# Reshaping an antibody against a GYD domain-containing protein

The surface this antibody Fv covers on its target, a GYD domain-containing protein, is a helical stretch rich in charged side chains.

Target sequence: MTTYVLLLNWTELGIRNVRESPKRLDAARRQLEEMGGSFKDFYLTMGEHDMVAICEAPDDAVAARFAITLGMNGNVRTRTLKAFPEAAYRELIGTL

Starting antibody: VH: EVQLVESGGGLVQPGGSLRLSCAASGFTYENPDDHWVRQAPGKGLEWVASISVSLNYTSYADSVKGRFTISADTSKNTAYLQMNSLRAEDTAVYYCAREDNPDLGSYYVLDYWGQGTLVTVSS VL: DIQMTQSPSSLSASVGDRVTITCRASQSISNYLAWYQQKPGKAPKLLIYSASTLQSGVPSRFSGSRSGTDFTLTISSLQPEDFATYYCQQTYSLPLTFGQGTKVEIK

The structures and outcomes that follow are a model's predictions, plausible but untested by experiment. Antibody residues are marked HC (heavy chain) or LC (light chain) and numbered sequentially along each chain; unmarked residues are the target's.

## Trial 1: HC aspartate 33 to tyrosine, LC serine 93 to lysine

What happens when CDR-H1 loses an acid and CDR-L3 gains a base?

Prediction: The design ranks lower, with no reliable placement on the target. Losing HC Asp33's salt bridge to Lys23 is a likely cause, though the changes come together.

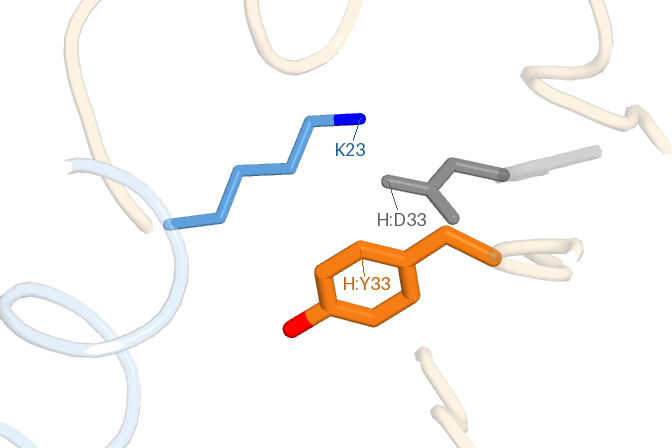
HC aspartate 33 to tyrosine beside Lys23, with the old side chain gray, the new orange and the target blue. Throughout, dashed lines are the polar contacts of just the one model drawn; the description keeps to bonds found in a majority of the models.

## Trial 2: LC serine 93 to arginine

How does a long, positive side chain fare here alone?

Prediction: The modelled interaction gets stronger, and the change is kept. Serine only grazes Asp26, while arginine sits near Arg29, a like charge that cannot explain the gain. The benefit may lie at Arg30, which gains a backbone hydrogen bond from HC Tyr60 and contact with LC Leu94.

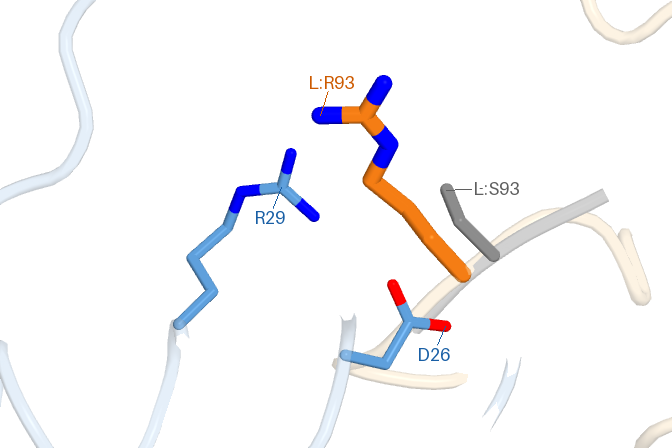
LC serine 93 to arginine, with Asp26 and Arg29.

## Trial 3: HC serine 59 to glycine, tyrosine 107 to phenylalanine, tyrosine 108 to proline; LC leucine 94 to phenylalanine

What follows from changing contacts in three loops at once?

Prediction: This design ranks far lower and finds no dependable binding position. Hydroxyls that bond to Arg30, the Arg19 backbone and Asp26 all disappear, and proline may distort CDR-H3. No single change can be blamed.

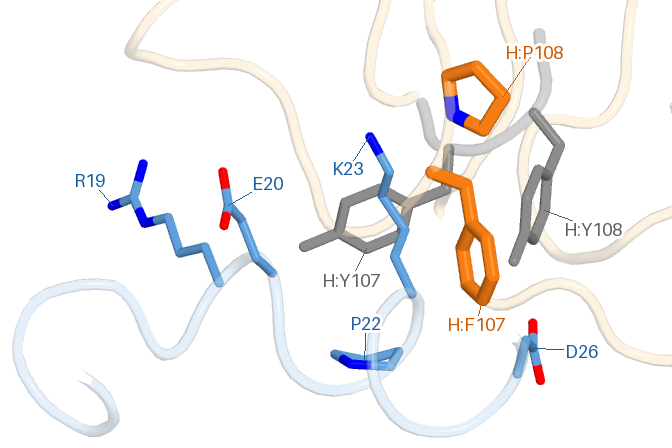
HC tyrosine 107 to phenylalanine and tyrosine 108 to proline, with Arg19, Pro22, Lys23 and Asp26.

## Trial 4: LC leucine 94 to asparagine

Does a polar amide suit this CDR-L3 position?

Prediction: It ranks about the same, so leucine stays. Asparagine trades packing against Arg30 for contact and a backbone hydrogen bond with Asp26, while HC Ser59 loses its bond to Arg30. Gains and losses seem to cancel.

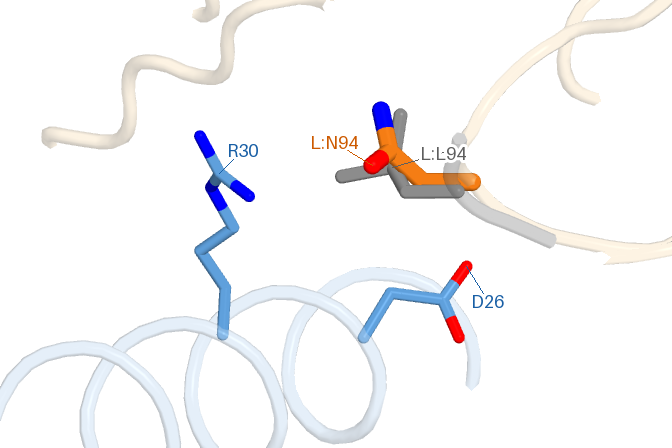
LC leucine 94 to asparagine, with Asp26 and Arg30.

## Trial 5: HC tyrosine 107 to proline

Can a small, rigid ring replace an aromatic one in CDR-H3?

Prediction: The variant is expected to be a weaker binder. Tyrosine lies against Pro22 and Lys23 and hydrogen-bonds to the Arg19 backbone; proline, probably too short, reaches only Lys23. The Arg30 contacts gained in trial 2 also vanish.

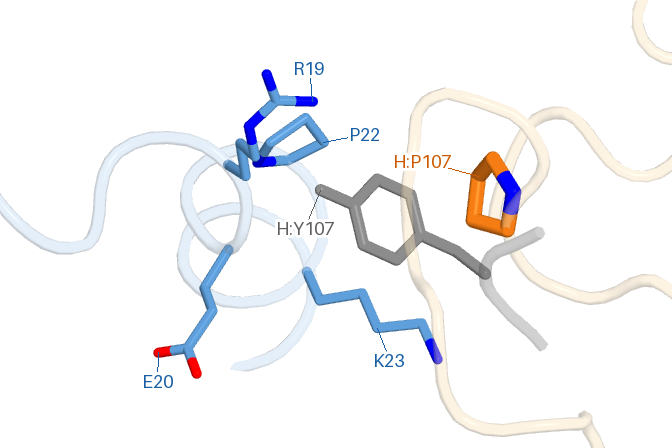
HC tyrosine 107 to proline, with Arg19, Glu20, Pro22 and Lys23.

## Trial 6: HC leucine 55 to isoleucine, tyrosine 107 to phenylalanine

What if a branch moves in CDR-H2 and a hydroxyl leaves CDR-H3?

Prediction: The pair ranks higher and is carried forward. HC Ile55 adds Glu20 to leucine's contacts with Lys23 and Arg24. Phenylalanine gives up the Arg19 bond but still covers Pro22 and Lys23, suggesting that the ring matters more than the hydroxyl. New hydrogen bonds join HC Ser54 to Glu20 and the LC Leu94 backbone to Asp26.

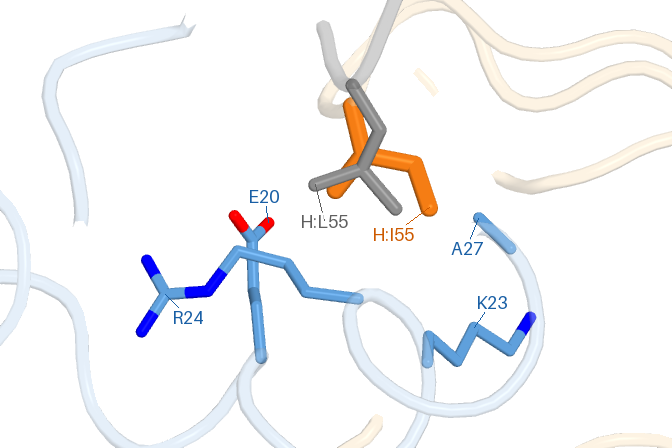
HC leucine 55 to isoleucine, with Glu20, Lys23, Arg24 and Ala27.

## Trial 7: HC serine 59 to phenylalanine, asparagine 101 to aspartate, phenylalanine 107 to tyrosine; LC leucine 94 to aspartate

How do two acids, a ring and a restored hydroxyl add up?

Prediction: The result is expected to be a stronger binder and becomes the best design so far. LC Asp94 turns packing against Arg30 into a salt bridge, despite the like charge of nearby Asp26. HC Phe59 rests against Arg30 in place of serine's hydrogen bond, HC Tyr107 regains the Arg19 backbone, and HC 101 still makes no lasting contact. The salt bridge plausibly helps, but is not tested alone.

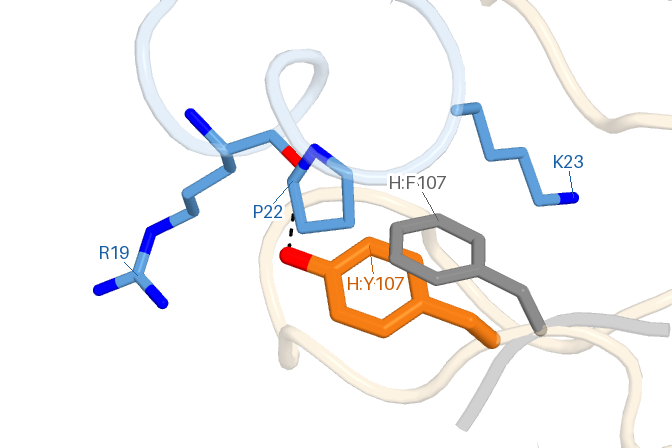
HC phenylalanine 107 to tyrosine, with Arg19, Pro22 and Lys23.

## Trial 8: HC phenylalanine 59 to serine

What does undoing just this CDR-H2 change do?

Prediction: The modelled interaction is about unchanged, and phenylalanine stays. Serine makes no stable contact where the ring meets Arg30, while LC Arg93 now leans on Arg29. The ring therefore seems unnecessary for the previous gain.

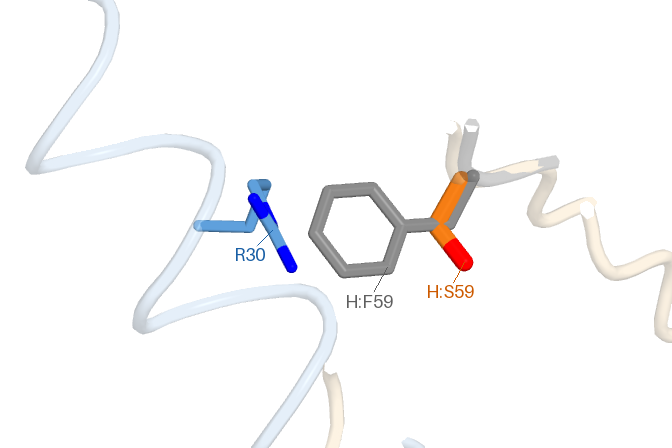
HC phenylalanine 59 to serine, with Arg30.

## Trial 9: HC phenylalanine 59 to leucine, tyrosine 108 to threonine

Can smaller side chains stand in for these two rings?

Prediction: The design ranks far lower, and its placement becomes uncertain. Since the HC 59 ring appears dispensable, suspicion falls on HC 108: threonine is probably too short to match tyrosine's packing against Lys23 and hydrogen bond to Asp26.

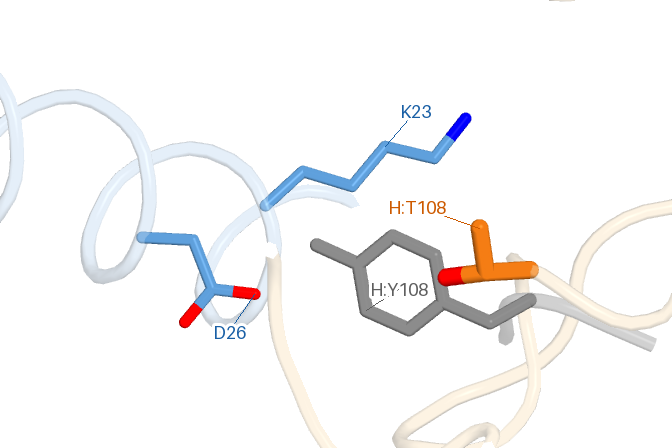
HC tyrosine 108 to threonine, with Lys23 and Asp26.

## Trial 10: HC aspartate 33 to serine, tyrosine 108 to glycine

What comes of trimming two neighbors of Lys23?

Prediction: A much weaker binder is expected, with no trustworthy bound arrangement. Serine lacks the charge for a salt bridge to Lys23, and glycine has no side chain to offer Lys23 or Asp26. Either loss could be responsible.

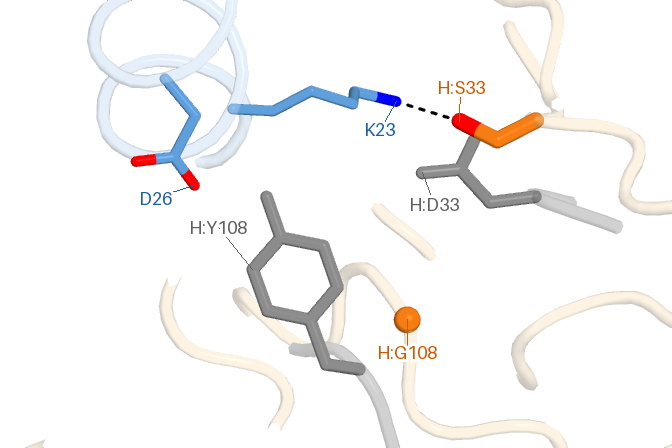
HC aspartate 33 to serine and tyrosine 108 to glycine, with Lys23 and Asp26.

## Trial 11: HC aspartate 33 to glutamate, isoleucine 55 to leucine, phenylalanine 59 to serine, tyrosine 107 to isoleucine

What if shapes change while charges stay the same?

Prediction: The modelled interaction gets much weaker. Glutamate keeps the Lys23 salt bridge but brings its charge near Glu20. Leucine loses contact with Glu20, and isoleucine loses the Arg19 bond, while serine still touches Arg30. Repulsion and lost contacts may compound each other.

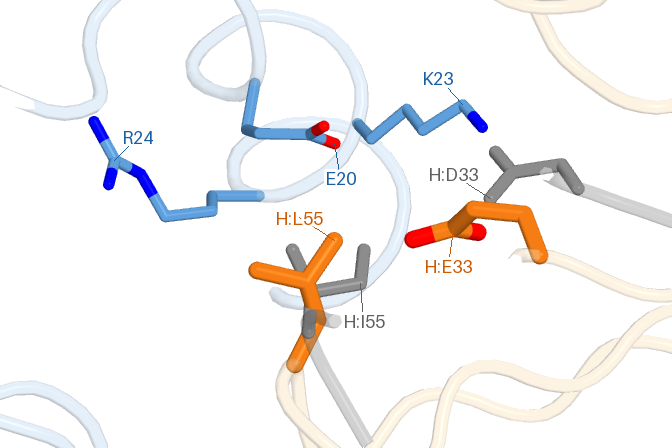
HC isoleucine 55 to leucine and aspartate 33 to glutamate, with Glu20, Lys23 and Arg24.

## Trial 12: HC glutamate 99 to tyrosine

Can an aromatic residue take over from this CDR-H3 acid?

Prediction: It ranks far lower. Glutamate forms a second salt bridge to Lys23, whereas tyrosine finds no consistent partner. Neighbors rearrange, with HC Tyr107 bonding to the backbone of Pro22 and Lys23 instead of Arg19. A new hydrogen bond from HC Ser52 to Lys23 apparently cannot replace the charge pairing.

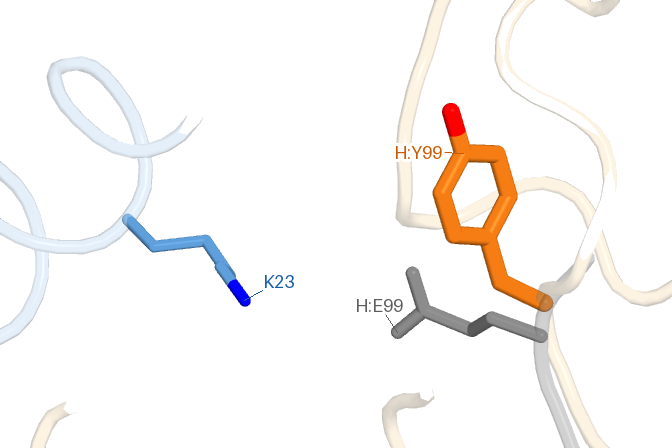
HC glutamate 99 to tyrosine, with Lys23.

## Trial 13: HC phenylalanine 59 to tryptophan, LC arginine 93 to tryptophan

How do large rings fare against the target's arginines?

Prediction: This is expected to be a much weaker binder. HC Trp59 still meets Arg30, and LC Trp93 replaces a like-charge encounter with packing against Arg29. These contacts do not explain the drop.

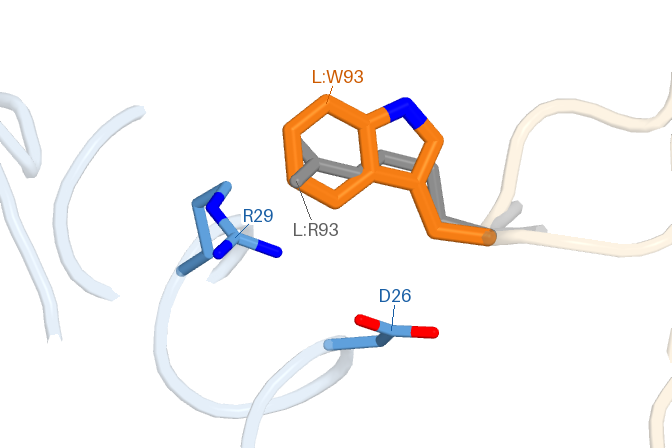
LC arginine 93 to tryptophan, with Asp26 and Arg29.

## Trial 14: HC valine 53 to leucine

Does one extra carbon in CDR-H2 matter?

Prediction: The design ranks higher, and leucine is kept. Neither side chain holds a contact with the target, so the effect is probably indirect, through the loop's shape. HC Tyr57 now reaches Arg30 and Gln31, HC Phe59 meets Asp26, and the charge of LC Asp94 no longer crowds Asp26.

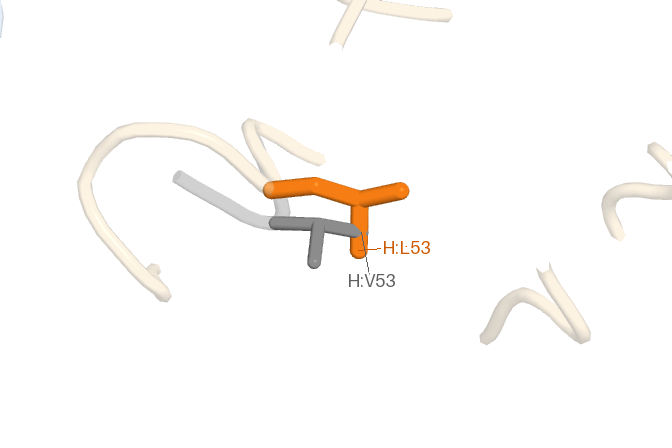
HC valine 53 to leucine, with no target residue near enough to draw.

## Trial 15: HC aspartate 33 to arginine, serine 54 to arginine, glutamate 99 to tyrosine, tyrosine 107 to glycine

What about a more positive binding surface?

Prediction: The variant ranks far lower, without a convincing position on the target. Both acids that pair with Lys23 are gone, as is the ring against Arg19, Pro22 and Lys23. HC Ser54's contact with Glu20 is also at stake. Charge mismatch is one likely cause among several.

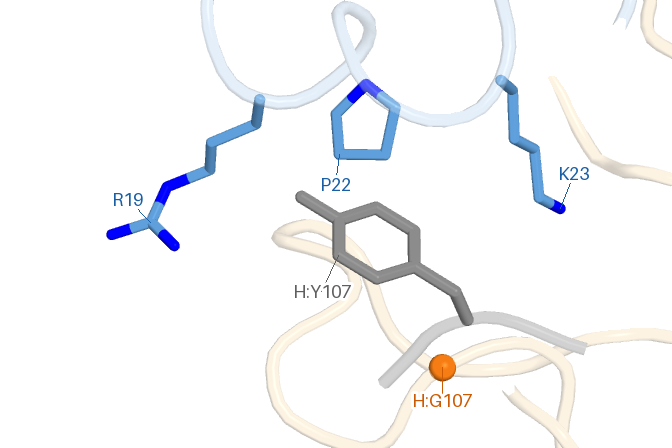
HC tyrosine 107 to glycine, overlaid on the earlier design's pose, with Arg19, Pro22 and Lys23.

## Trial 16: HC isoleucine 55 to alanine

How does a lone methyl group serve at this CDR-H2 position?

Prediction: The modelled interaction gets much weaker. Isoleucine spans Glu20, Lys23 and Arg24, while alanine only brushes Glu20 and Arg24, and HC Tyr57 loses Arg30 and Gln31. These charged target residues have hydrocarbon stems, which a larger nonpolar side chain presumably covers better.

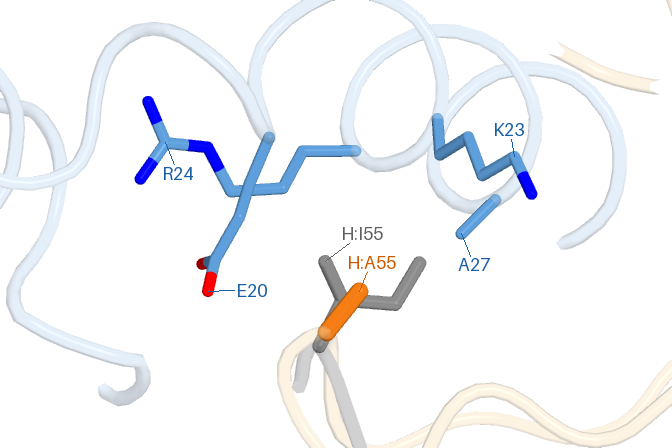
HC isoleucine 55 to alanine, with Glu20, Lys23, Arg24 and Ala27.

## The resulting design

The best design overall comes from trial 14 and ranks far higher than the start. It carries HC Leu53, HC Ile55, HC Phe59, HC Asp101, LC Arg93 and LC Asp94.

Final antibody: VH: EVQLVESGGGLVQPGGSLRLSCAASGFTYENPDDHWVRQAPGKGLEWVASISLSINYTFYADSVKGRFTISADTSKNTAYLQMNSLRAEDTAVYYCAREDDPDLGSYYVLDYWGQGTLVTVSS VL: DIQMTQSPSSLSASVGDRVTITCRASQSISNYLAWYQQKPGKAPKLLIYSASTLQSGVPSRFSGSRSGTDFTLTISSLQPEDFATYYCQQTYRDPLTFGQGTKVEIK

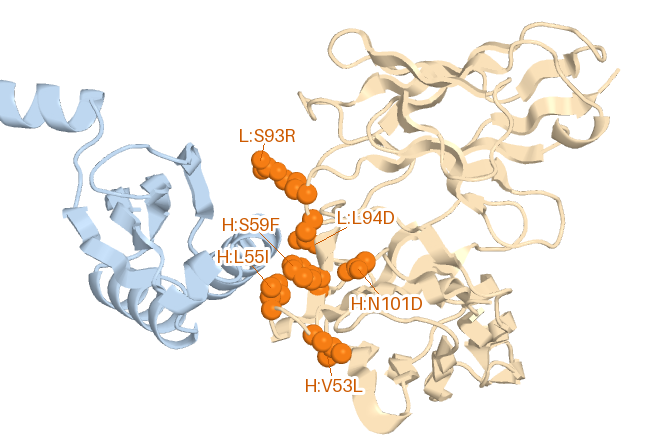
The whole complex, with the target pale blue, the antibody pale orange and side chains that differ from the start as orange spheres.

## What does this target want from a binder?

The predictions favor surrounding Lys23 with two acids, HC Asp33 and HC Glu99, a branched nonpolar residue at HC 55, and aromatic rings at HC 107 and HC 108, the latter a tyrosine bonding to Asp26. Single changes support HC 55, 99 and 107; the case for HC 33 and 108 rests on combined changes.

Further along the helix, the favored design pairs LC Asp94 with Arg30 and lays HC Tyr57 across Ala27, Arg30 and Gln31. HC Leu53 and LC Arg93 appear to help indirectly, and HC 59 accepts either serine or phenylalanine.

The predictions argue against removing the acids around Lys23, stripping the bulk from HC 55, 107 or 108, and placing tryptophan at HC 59 and LC 93 together.